# Side-chain replacements in a nanobody against a DUF4160 protein

The target was a DUF4160 domain-containing protein from the Terrabacteria group: MPQIFRMGEYWIYFWTNENKPIEPIHVHIAKGKPSENATKVWITSAGNCLLCNNNSRIPSHTLRNIMRMVEARSGDIIQKWFTYFGEISYYC

The starting binder was a nanobody (VHH) of 115 residues: QLQLVESGGGLVQAGGSMRLSCAASRNIRNDNLGWHRQAPGKQRELVAIIGYDTPDYADSVKGRFTISRDNTKNTVYLQMNSLKVEDTAVYYCAALDLEYLKFYWGQGTQVTVSS

Predicted complex (target, then binder):
């Protein structure tokens, strides 16, 4: 799985080997190392974020800040996703 | 809006070569491009991608297939050499518009490799 960026202790990433069938574009957010219980957000077709789940229980103020950073980097994330999957769909 | 139209598919003997073309309805200078394929009864799979940099390929086609683009003709190509029966599939052109972050599929072209 590629690491896209860090925000403090948080890693923002997606899995390249377990995305079959390929889901709508999303990233995971984990404190420290990537984990199976990572928080998940969708990247929308407008380049915004939509929370799928907060399974890792990131404090709400921190999660909001991370989601704003994901939105600011959505173009880079979308391009990186394409380099691995060659296709993109959006949850919304 | 972007339309993608594939051509060049057909019947070819194993060991042969074929070149697919994908004509775009506008310039593709600001697009990342790719080819996918779907064999009967299987899920669609990535074959090749090309952006600004070095192309990348699925392991099953490395060394045999070459993706390229001609921005003056608004066309992306897939050169397929040393074809195998398992390369039989519908081949789809794909594009990611980097200006608007929109993704587009073509309609597909059939490639059949006979032994």
């Amino acid at each position: 799985m590629p690491q896209i960026f860090r925000m403090g202790e948080y890693w923002i990433y997606f899995w390249t080997n377990e995305n079959k069938p390929i889901e709508p574009i999303h990233v995971h957010i984990a404190k420290g190392k990537p984990s199976e219980n990572a928080t998940k957000v969708w990247i929308t077709s407008a380049g915004n974020c939509l929370l799928c789940n907060n399974n890792s229980r990131i404090p709400s103020h921190t999660l909001r800040n991370i989601m704003r950073m994901v939105e600011a980097r959505s173009g880079d994330i979308i391009q990186k996703w394409f380099t691995y999957f060659g296709e993109i769909s959006y949850y919304c | 809006q972007l339309q993608l139209v594939e051509s060049g598919g057909g019947l070819v003997q194993a060991g042969g070569s074929m070149r697919l073309s994908c004509a775009a309805s506008r310039n593709i200078r600001n697009d990342n491009l790719g080819w996918h394929r779907q064999a009967p009864g299987k899920q669609r799979e990535l074959v090749a991608i090309i952006g600004y940099d070095t192309p990348d390929y699925a392991d099953s086609v490395k060394g045999r297939f070459t993706i390229s683009r001609d921005n003056t003709k608004n066309t992306v190509y897939l050169q397929m050499n040393s074809l195998k029966v398992e390369d039989t599939a519908v081949y789809y052109c794909a594009a990611l518009d980097l200006e608007y972050l929109k993704f587009y599929w073509g309609q597909g072209t059939q490639v059949t490799v006979s032994s």

The site centred on a helical stretch of the target carrying I78, Q79, F82 and T83. The following loop supplied G86, E87, I88 and Y90, and another loop around S45 lay nearby. The nanobody met this surface with its three CDR loops and several framework residues.

All structures and binding outcomes described here were computed, and none was measured. Numbering runs sequentially along each chain and follows no antibody scheme. Each candidate was made from the best design so far and compared with it.

## Candidate 1: G51V

Binder G51 in CDR2, which had no steady contact with the target, was replaced with valine. Computed binding went up sharply, and G51V was carried forward.

V51 rested against target F82, probably filling space beside the ring that glycine had left empty. Elsewhere, binder R44 gained a salt bridge to target E87, while binder L101 lost contact with target G75.

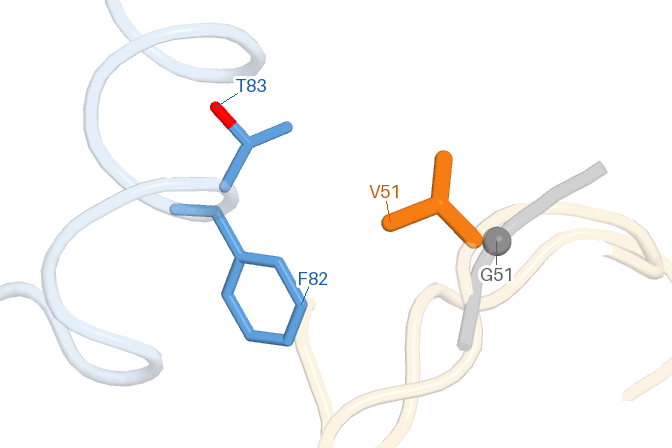
G51V beside target F82 and T83, with the old residue in gray, the new side chain in orange and target residues in blue. Here and below, any dashes link polar atoms that lie close in one sampled model; a bond that most other predictions lack is treated as absent in the text.

## Candidate 2: L96W

Binder L96 in CDR3 sat against the hydrophobic cluster of target I78, F82 and I88. With tryptophan there, the design was predicted to bind far more weakly.

The complex could not be modelled with confidence. A plausible explanation is that the rigid indole did not fit the space leucine had occupied.

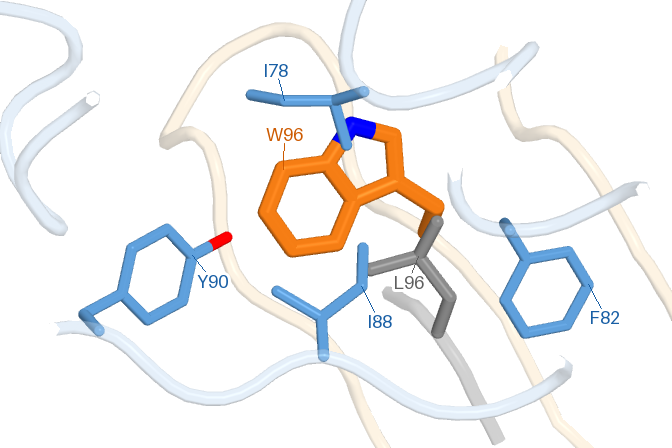
L96W with target I78, F82, I88 and Y90.

## Candidate 3: L101R

Binder L101 in CDR3 touched target I78, and its backbone hydrogen-bonded to target Y90. The arginine replacement was superior by the score and joined G51V in the best design so far.

R101 kept those interactions, lay along target S45, A46 and G47, and hydrogen-bonded to the backbone of S45 and A46. Its long stem probably stood in for leucine while the guanidinium group reached the loop's carbonyls. Binder N32 also gained a hydrogen bond to target Q79, and binder L98 a contact with target I78.

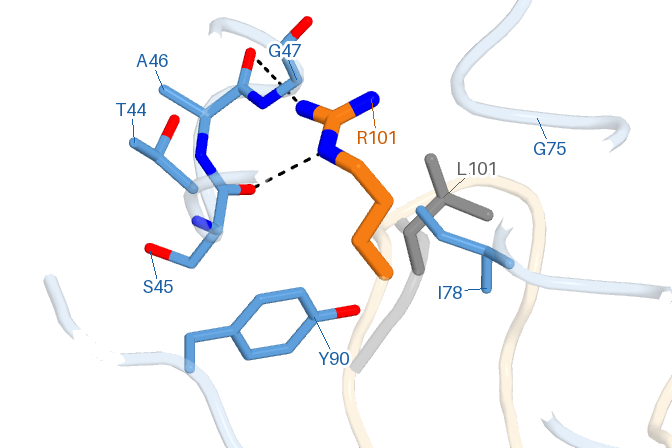
L101R with target S45, A46, G47, I78 and Y90.

## Candidate 4: L96F

Phenylalanine took the place of binder L96 against target I78, F82 and I88. Computed binding fell steeply.

F96 reached the same residues, but binder L98 lost target I78, and binder R101 lost its hydrogen bond to target S45 and its packing against A46. The ring may have been accommodated only by disturbing the rest of CDR3.

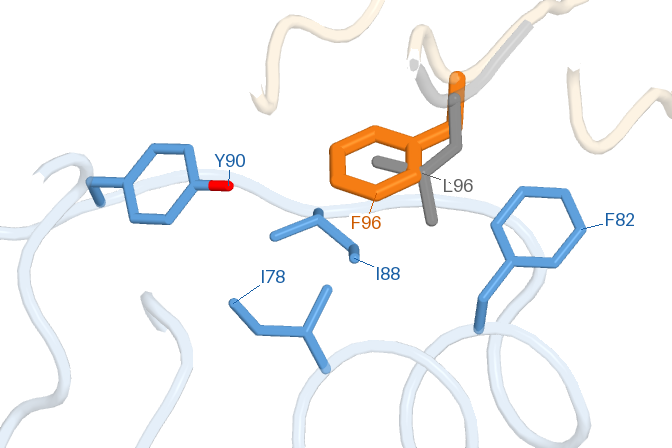
L96F among target I78, F82, I88 and Y90.

## Candidate 5: L96R

Binder L96, nestled among target I78, F82 and I88, was next changed to arginine. This candidate was far inferior by the score.

No reliable binding geometry emerged. Burying a charge among nonpolar side chains is generally costly, and that may have compounded a mismatch in shape.

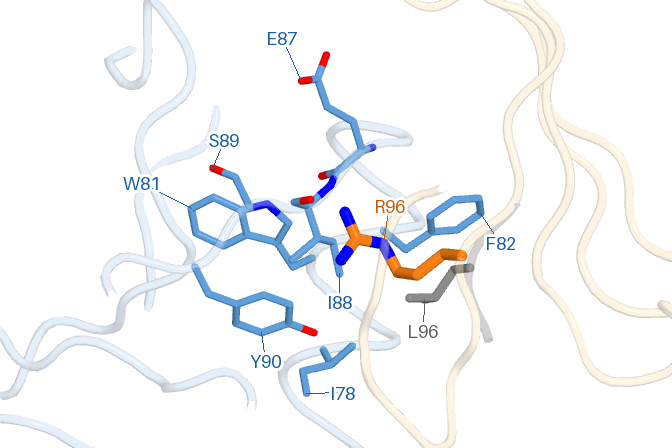
L96R laid onto the earlier design's pose, with target residues including I78, F82, E87 and I88.

## Candidate 6: N32M

Binder N32 in CDR1 hydrogen-bonded to target Q79 and touched F82. Methionine left computed binding about the same, so asparagine stayed.

M32 lay against both Q79 and F82 without the hydrogen bond. Added nonpolar contact seems to have roughly offset the lost polar one.

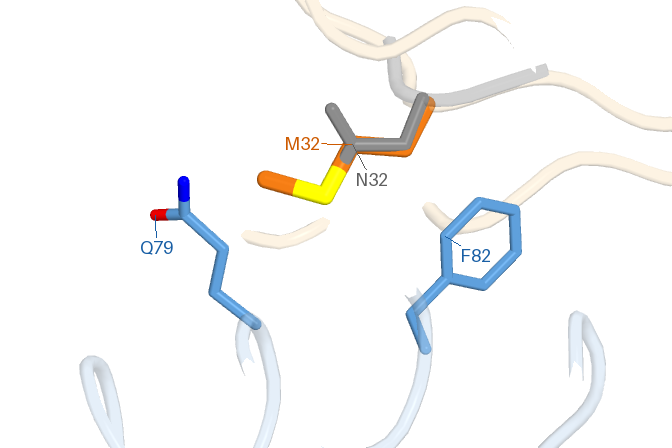
N32M next to target Q79 and F82.

## Candidate 7: V51R

Binder V51, which leaned on target F82, became arginine. The design was predicted to bind much more weakly.

Its placement on the target was too uncertain to assign contacts. A long, charged side chain was presumably a poor substitute for a compact hydrophobic one beside the ring.

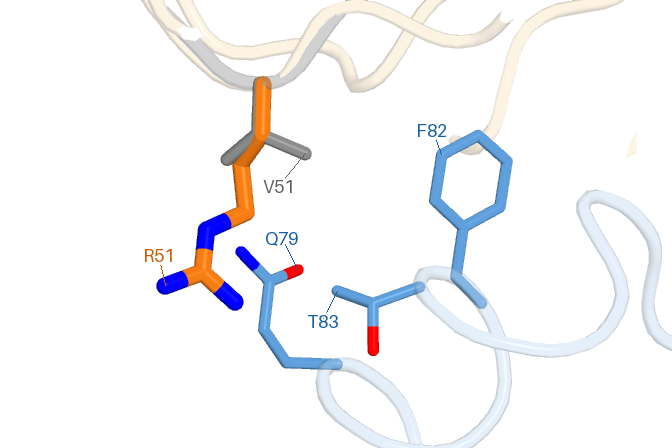
V51R superimposed on the earlier design's pose, with target Q79, F82 and T83.

## Candidate 8: I49K

Binder I49 in CDR2 covered parts of target F82 and T83. With lysine in its place, computed binding went down by a large margin.

K49 still touched both and added a hydrogen bond to the T83 backbone. Binder Y52 gained a hydrogen bond to target Q79, while binder R101 lost its bond to target S45. The new bonds probably could not repay the cost of stripping water from lysine's charge.

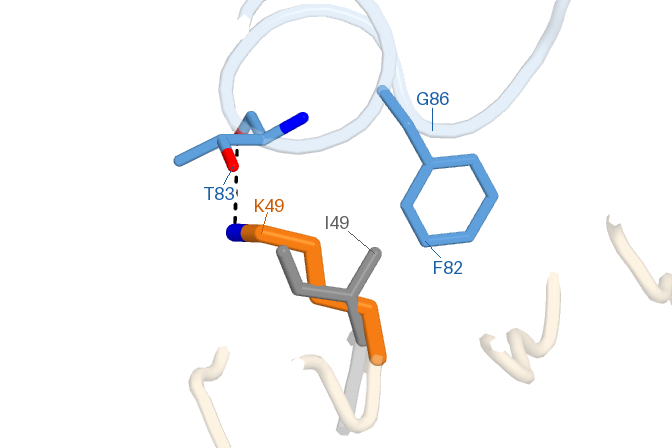
I49K with target F82, T83 and G86.

## Candidate 9: L33I

Binder L33 in CDR1 only grazed target F82. Changing it to isoleucine gave a design that was inferior by the score.

I33 was just as marginal to the interface, so the contacts did not explain the loss.

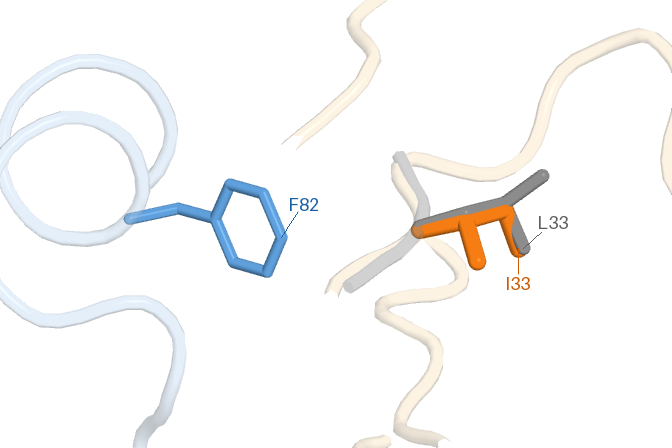
L33I near target F82.

## Candidate 10: R101K

Binder R101 spanned target S45, A46, G47 and I78, with hydrogen bonds to the S45 and A46 backbone and from its own backbone to target Y90. Lysine sent computed binding far down.

No trustworthy model of the complex resulted. Since lysine kept the positive charge, arginine's advantage more likely came from its reach and its flat array of hydrogen-bond donors.

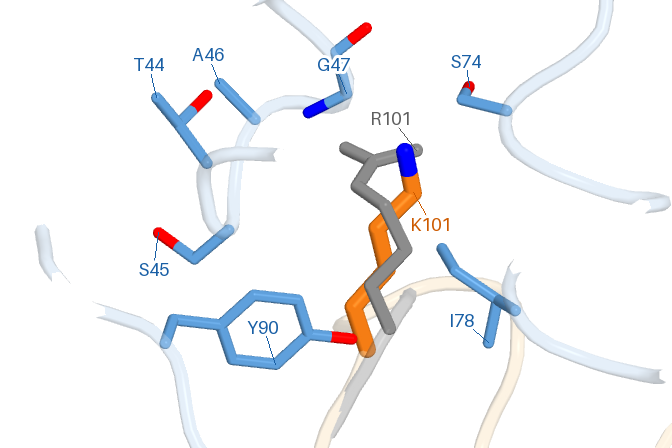
R101K with target S45, A46, G47, I78 and Y90.

## Candidate 11: L33Y

Tyrosine replaced binder L33, at the fringe of target F82. Predicted binding was essentially unchanged, and leucine was retained.

Y33 also made only glancing contact with F82. The larger ring was tolerated where isoleucine had not been, which suggests that size was not the deciding property here.

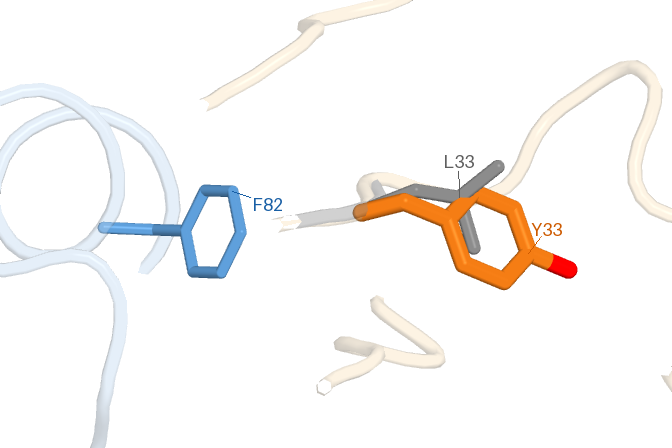
L33Y near target F82.

## Candidate 12: L96I

Binder L96, in contact with target I78, F82 and I88, was exchanged for its isomer isoleucine. The candidate was predicted to bind far more weakly.

The modelling did not settle on a dependable arrangement. Isoleucine has the same size and similar hydrophobicity but branches closer to the backbone. Together with the tryptophan, phenylalanine and arginine results, this pointed to a need for leucine's particular shape.

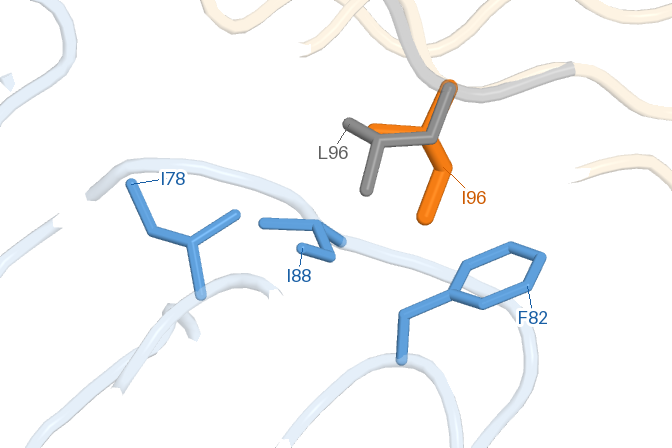
L96I laid onto the earlier design's pose, with target I78, F82 and I88.

## Candidate 13: V51Q

Glutamine was substituted for binder V51, the neighbour of target F82. By the score, the result was greatly inferior.

Q51 kept the F82 contact and hydrogen-bonded to target T83, but binder N32 lost its bond to target Q79 and binder L98 lost target I78. As with arginine, a longer polar side chain apparently fitted this spot less well than valine.

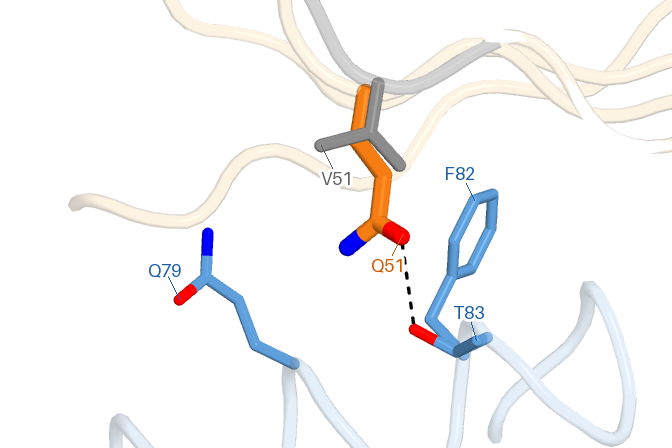
V51Q with target Q79, F82 and T83.

## Candidate 14: Y100N

Binder Y100 in CDR3, which merely brushed target S45, became asparagine. The design was predicted to bind more tightly, and Y100N was carried forward alongside G51V and L101R.

N100 had equally little contact with S45, leaving the gain unexplained by the interface. An effect on the conformation of CDR3 next to R101 is possible but speculative.

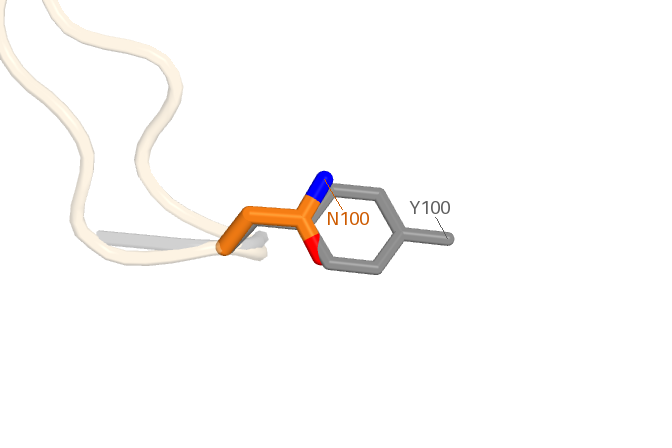
Y100N, with no target residue close enough to be drawn.

## Candidate 15: F103P

Binder F103 in CDR3 lay across target F82, G86 and E87. Computed binding dropped heavily when it was changed to proline.

The binder could not be placed with confidence. Proline removed a broad aromatic surface and constrained the backbone, and either effect could have been responsible.

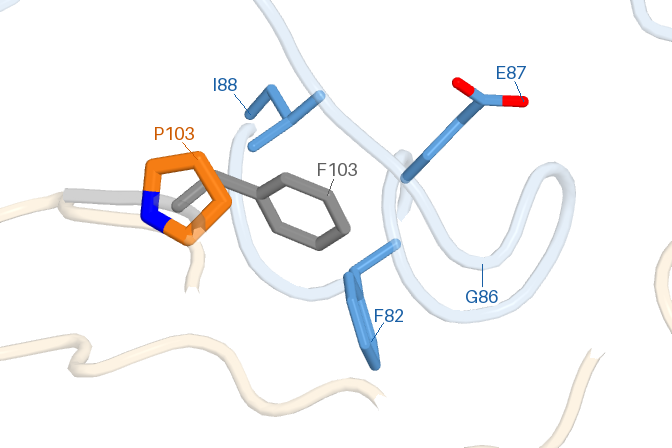
F103P with target F82, G86, E87 and I88.

## Candidate 16: F103R

The same binder ring, bridging target F82, G86 and E87, was replaced with arginine. This design was predicted to bind much more weakly.

Again there was no dependable bound structure. Arginine could in principle have paired with E87, but this result and the proline one both suggested that the position depended on its nonpolar ring.

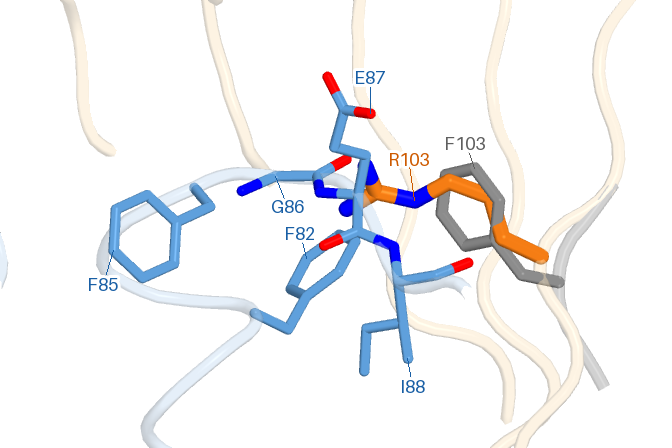
F103R superimposed on the earlier design's pose, with target F82, F85, G86, E87 and I88.

## Candidate 17: R101H

Histidine replaced binder R101, which hydrogen-bonded to target S45, A46 and Y90 and touched G47 and I78. Computed binding went down.

H101 kept only the I78 contact and the backbone bond to Y90, much as leucine had, and binder L98 lost target I78 and Q79. Histidine was probably too short to engage the S45 loop.

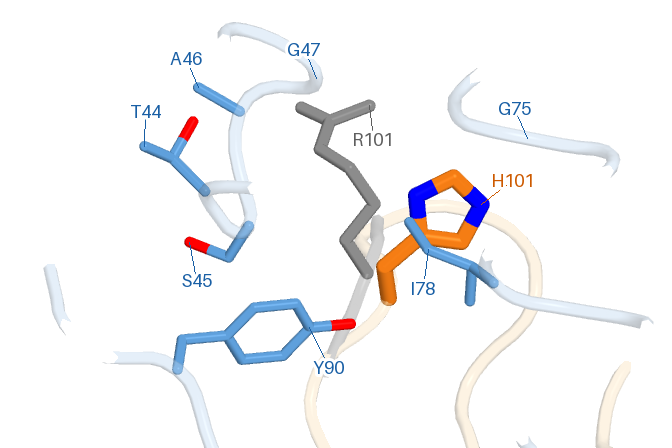
R101H with target S45, A46, G47, I78 and Y90.

## Candidate 18: I49K

Binder I49, still against target F82 and T83, was changed to lysine in the design that now carried Y100N. The candidate was far inferior by the score.

K49 again kept its neighbours and hydrogen-bonded to the T83 backbone. This time no contact was lost elsewhere, which strengthened the inference that lysine itself was poorly suited to the position.

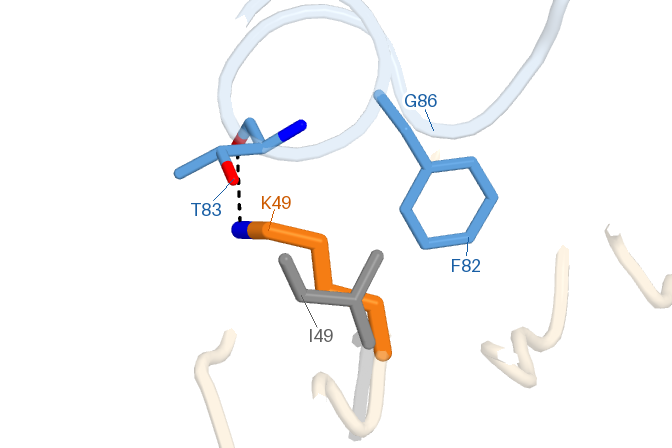
I49K beside target F82, T83 and G86.

## Candidate 19: G34F

Binder G34 in CDR1 scarcely reached target F82. Putting phenylalanine there lowered computed binding sharply.

The predicted complex was too uncertain to interpret. Glycine may have been leaving room for F82 and the binder side chains around it, and a bulky ring would have crowded that space.

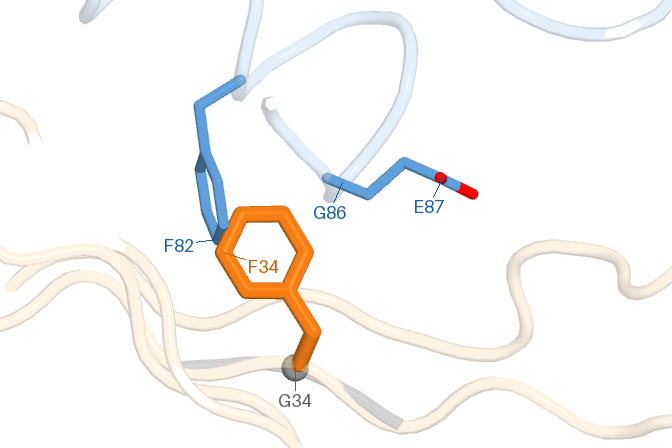
G34F laid onto the earlier design's pose, with target F82, G86 and E87.

## The final design: G51V+Y100N+L101R

The best design overall was G51V+Y100N+L101R, which had a confidently modelled interface and was predicted to bind far more tightly than the start.

Its sequence was: QLQLVESGGGLVQAGGSMRLSCAASRNIRNDNLGWHRQAPGKQRELVAIIVYDTPDYADSVKGRFTISRDNTKNTVYLQMNSLKVEDTAVYYCAALDLENRKFYWGQGTQVTVSS

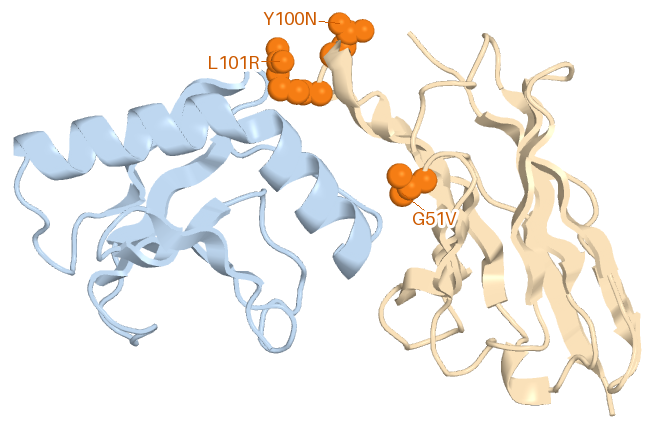
The whole final complex, with the target in pale blue, the binder in pale orange and the side chains that differ from the start as orange spheres.

## What this target wants from a binder

The predictions favored a closely fitted nonpolar surface around target F82 and its neighbours I78 and I88. On the binder, that meant isoleucine at 49, a compact valine at 51, leucine specifically at 96 and phenylalanine at 103, with glycine preferred to a bulky ring at 34. Binder L98 extended this surface over target I78 and Q79, although it was never varied.

Around that core, the models favored arginine at binder 101, where it could both lie against target I78 and hydrogen-bond to the backbone of target S45 and A46. Binder 100 did better with asparagine than tyrosine for unclear reasons, and binder 32 accepted asparagine or methionine. The binder's framework residues H36, R44, L46 and W105 met the target's F85 to E87 stretch, including the R44 salt bridge to E87, but their individual importance was untested.

The predictions argued against charged or long polar side chains at binder 49, 51, 96 and 103, even where a new hydrogen bond formed, and against proline at 103. They also discouraged treating similar residues as interchangeable, since L33I lowered computed binding and both L96I and R101K lowered it greatly.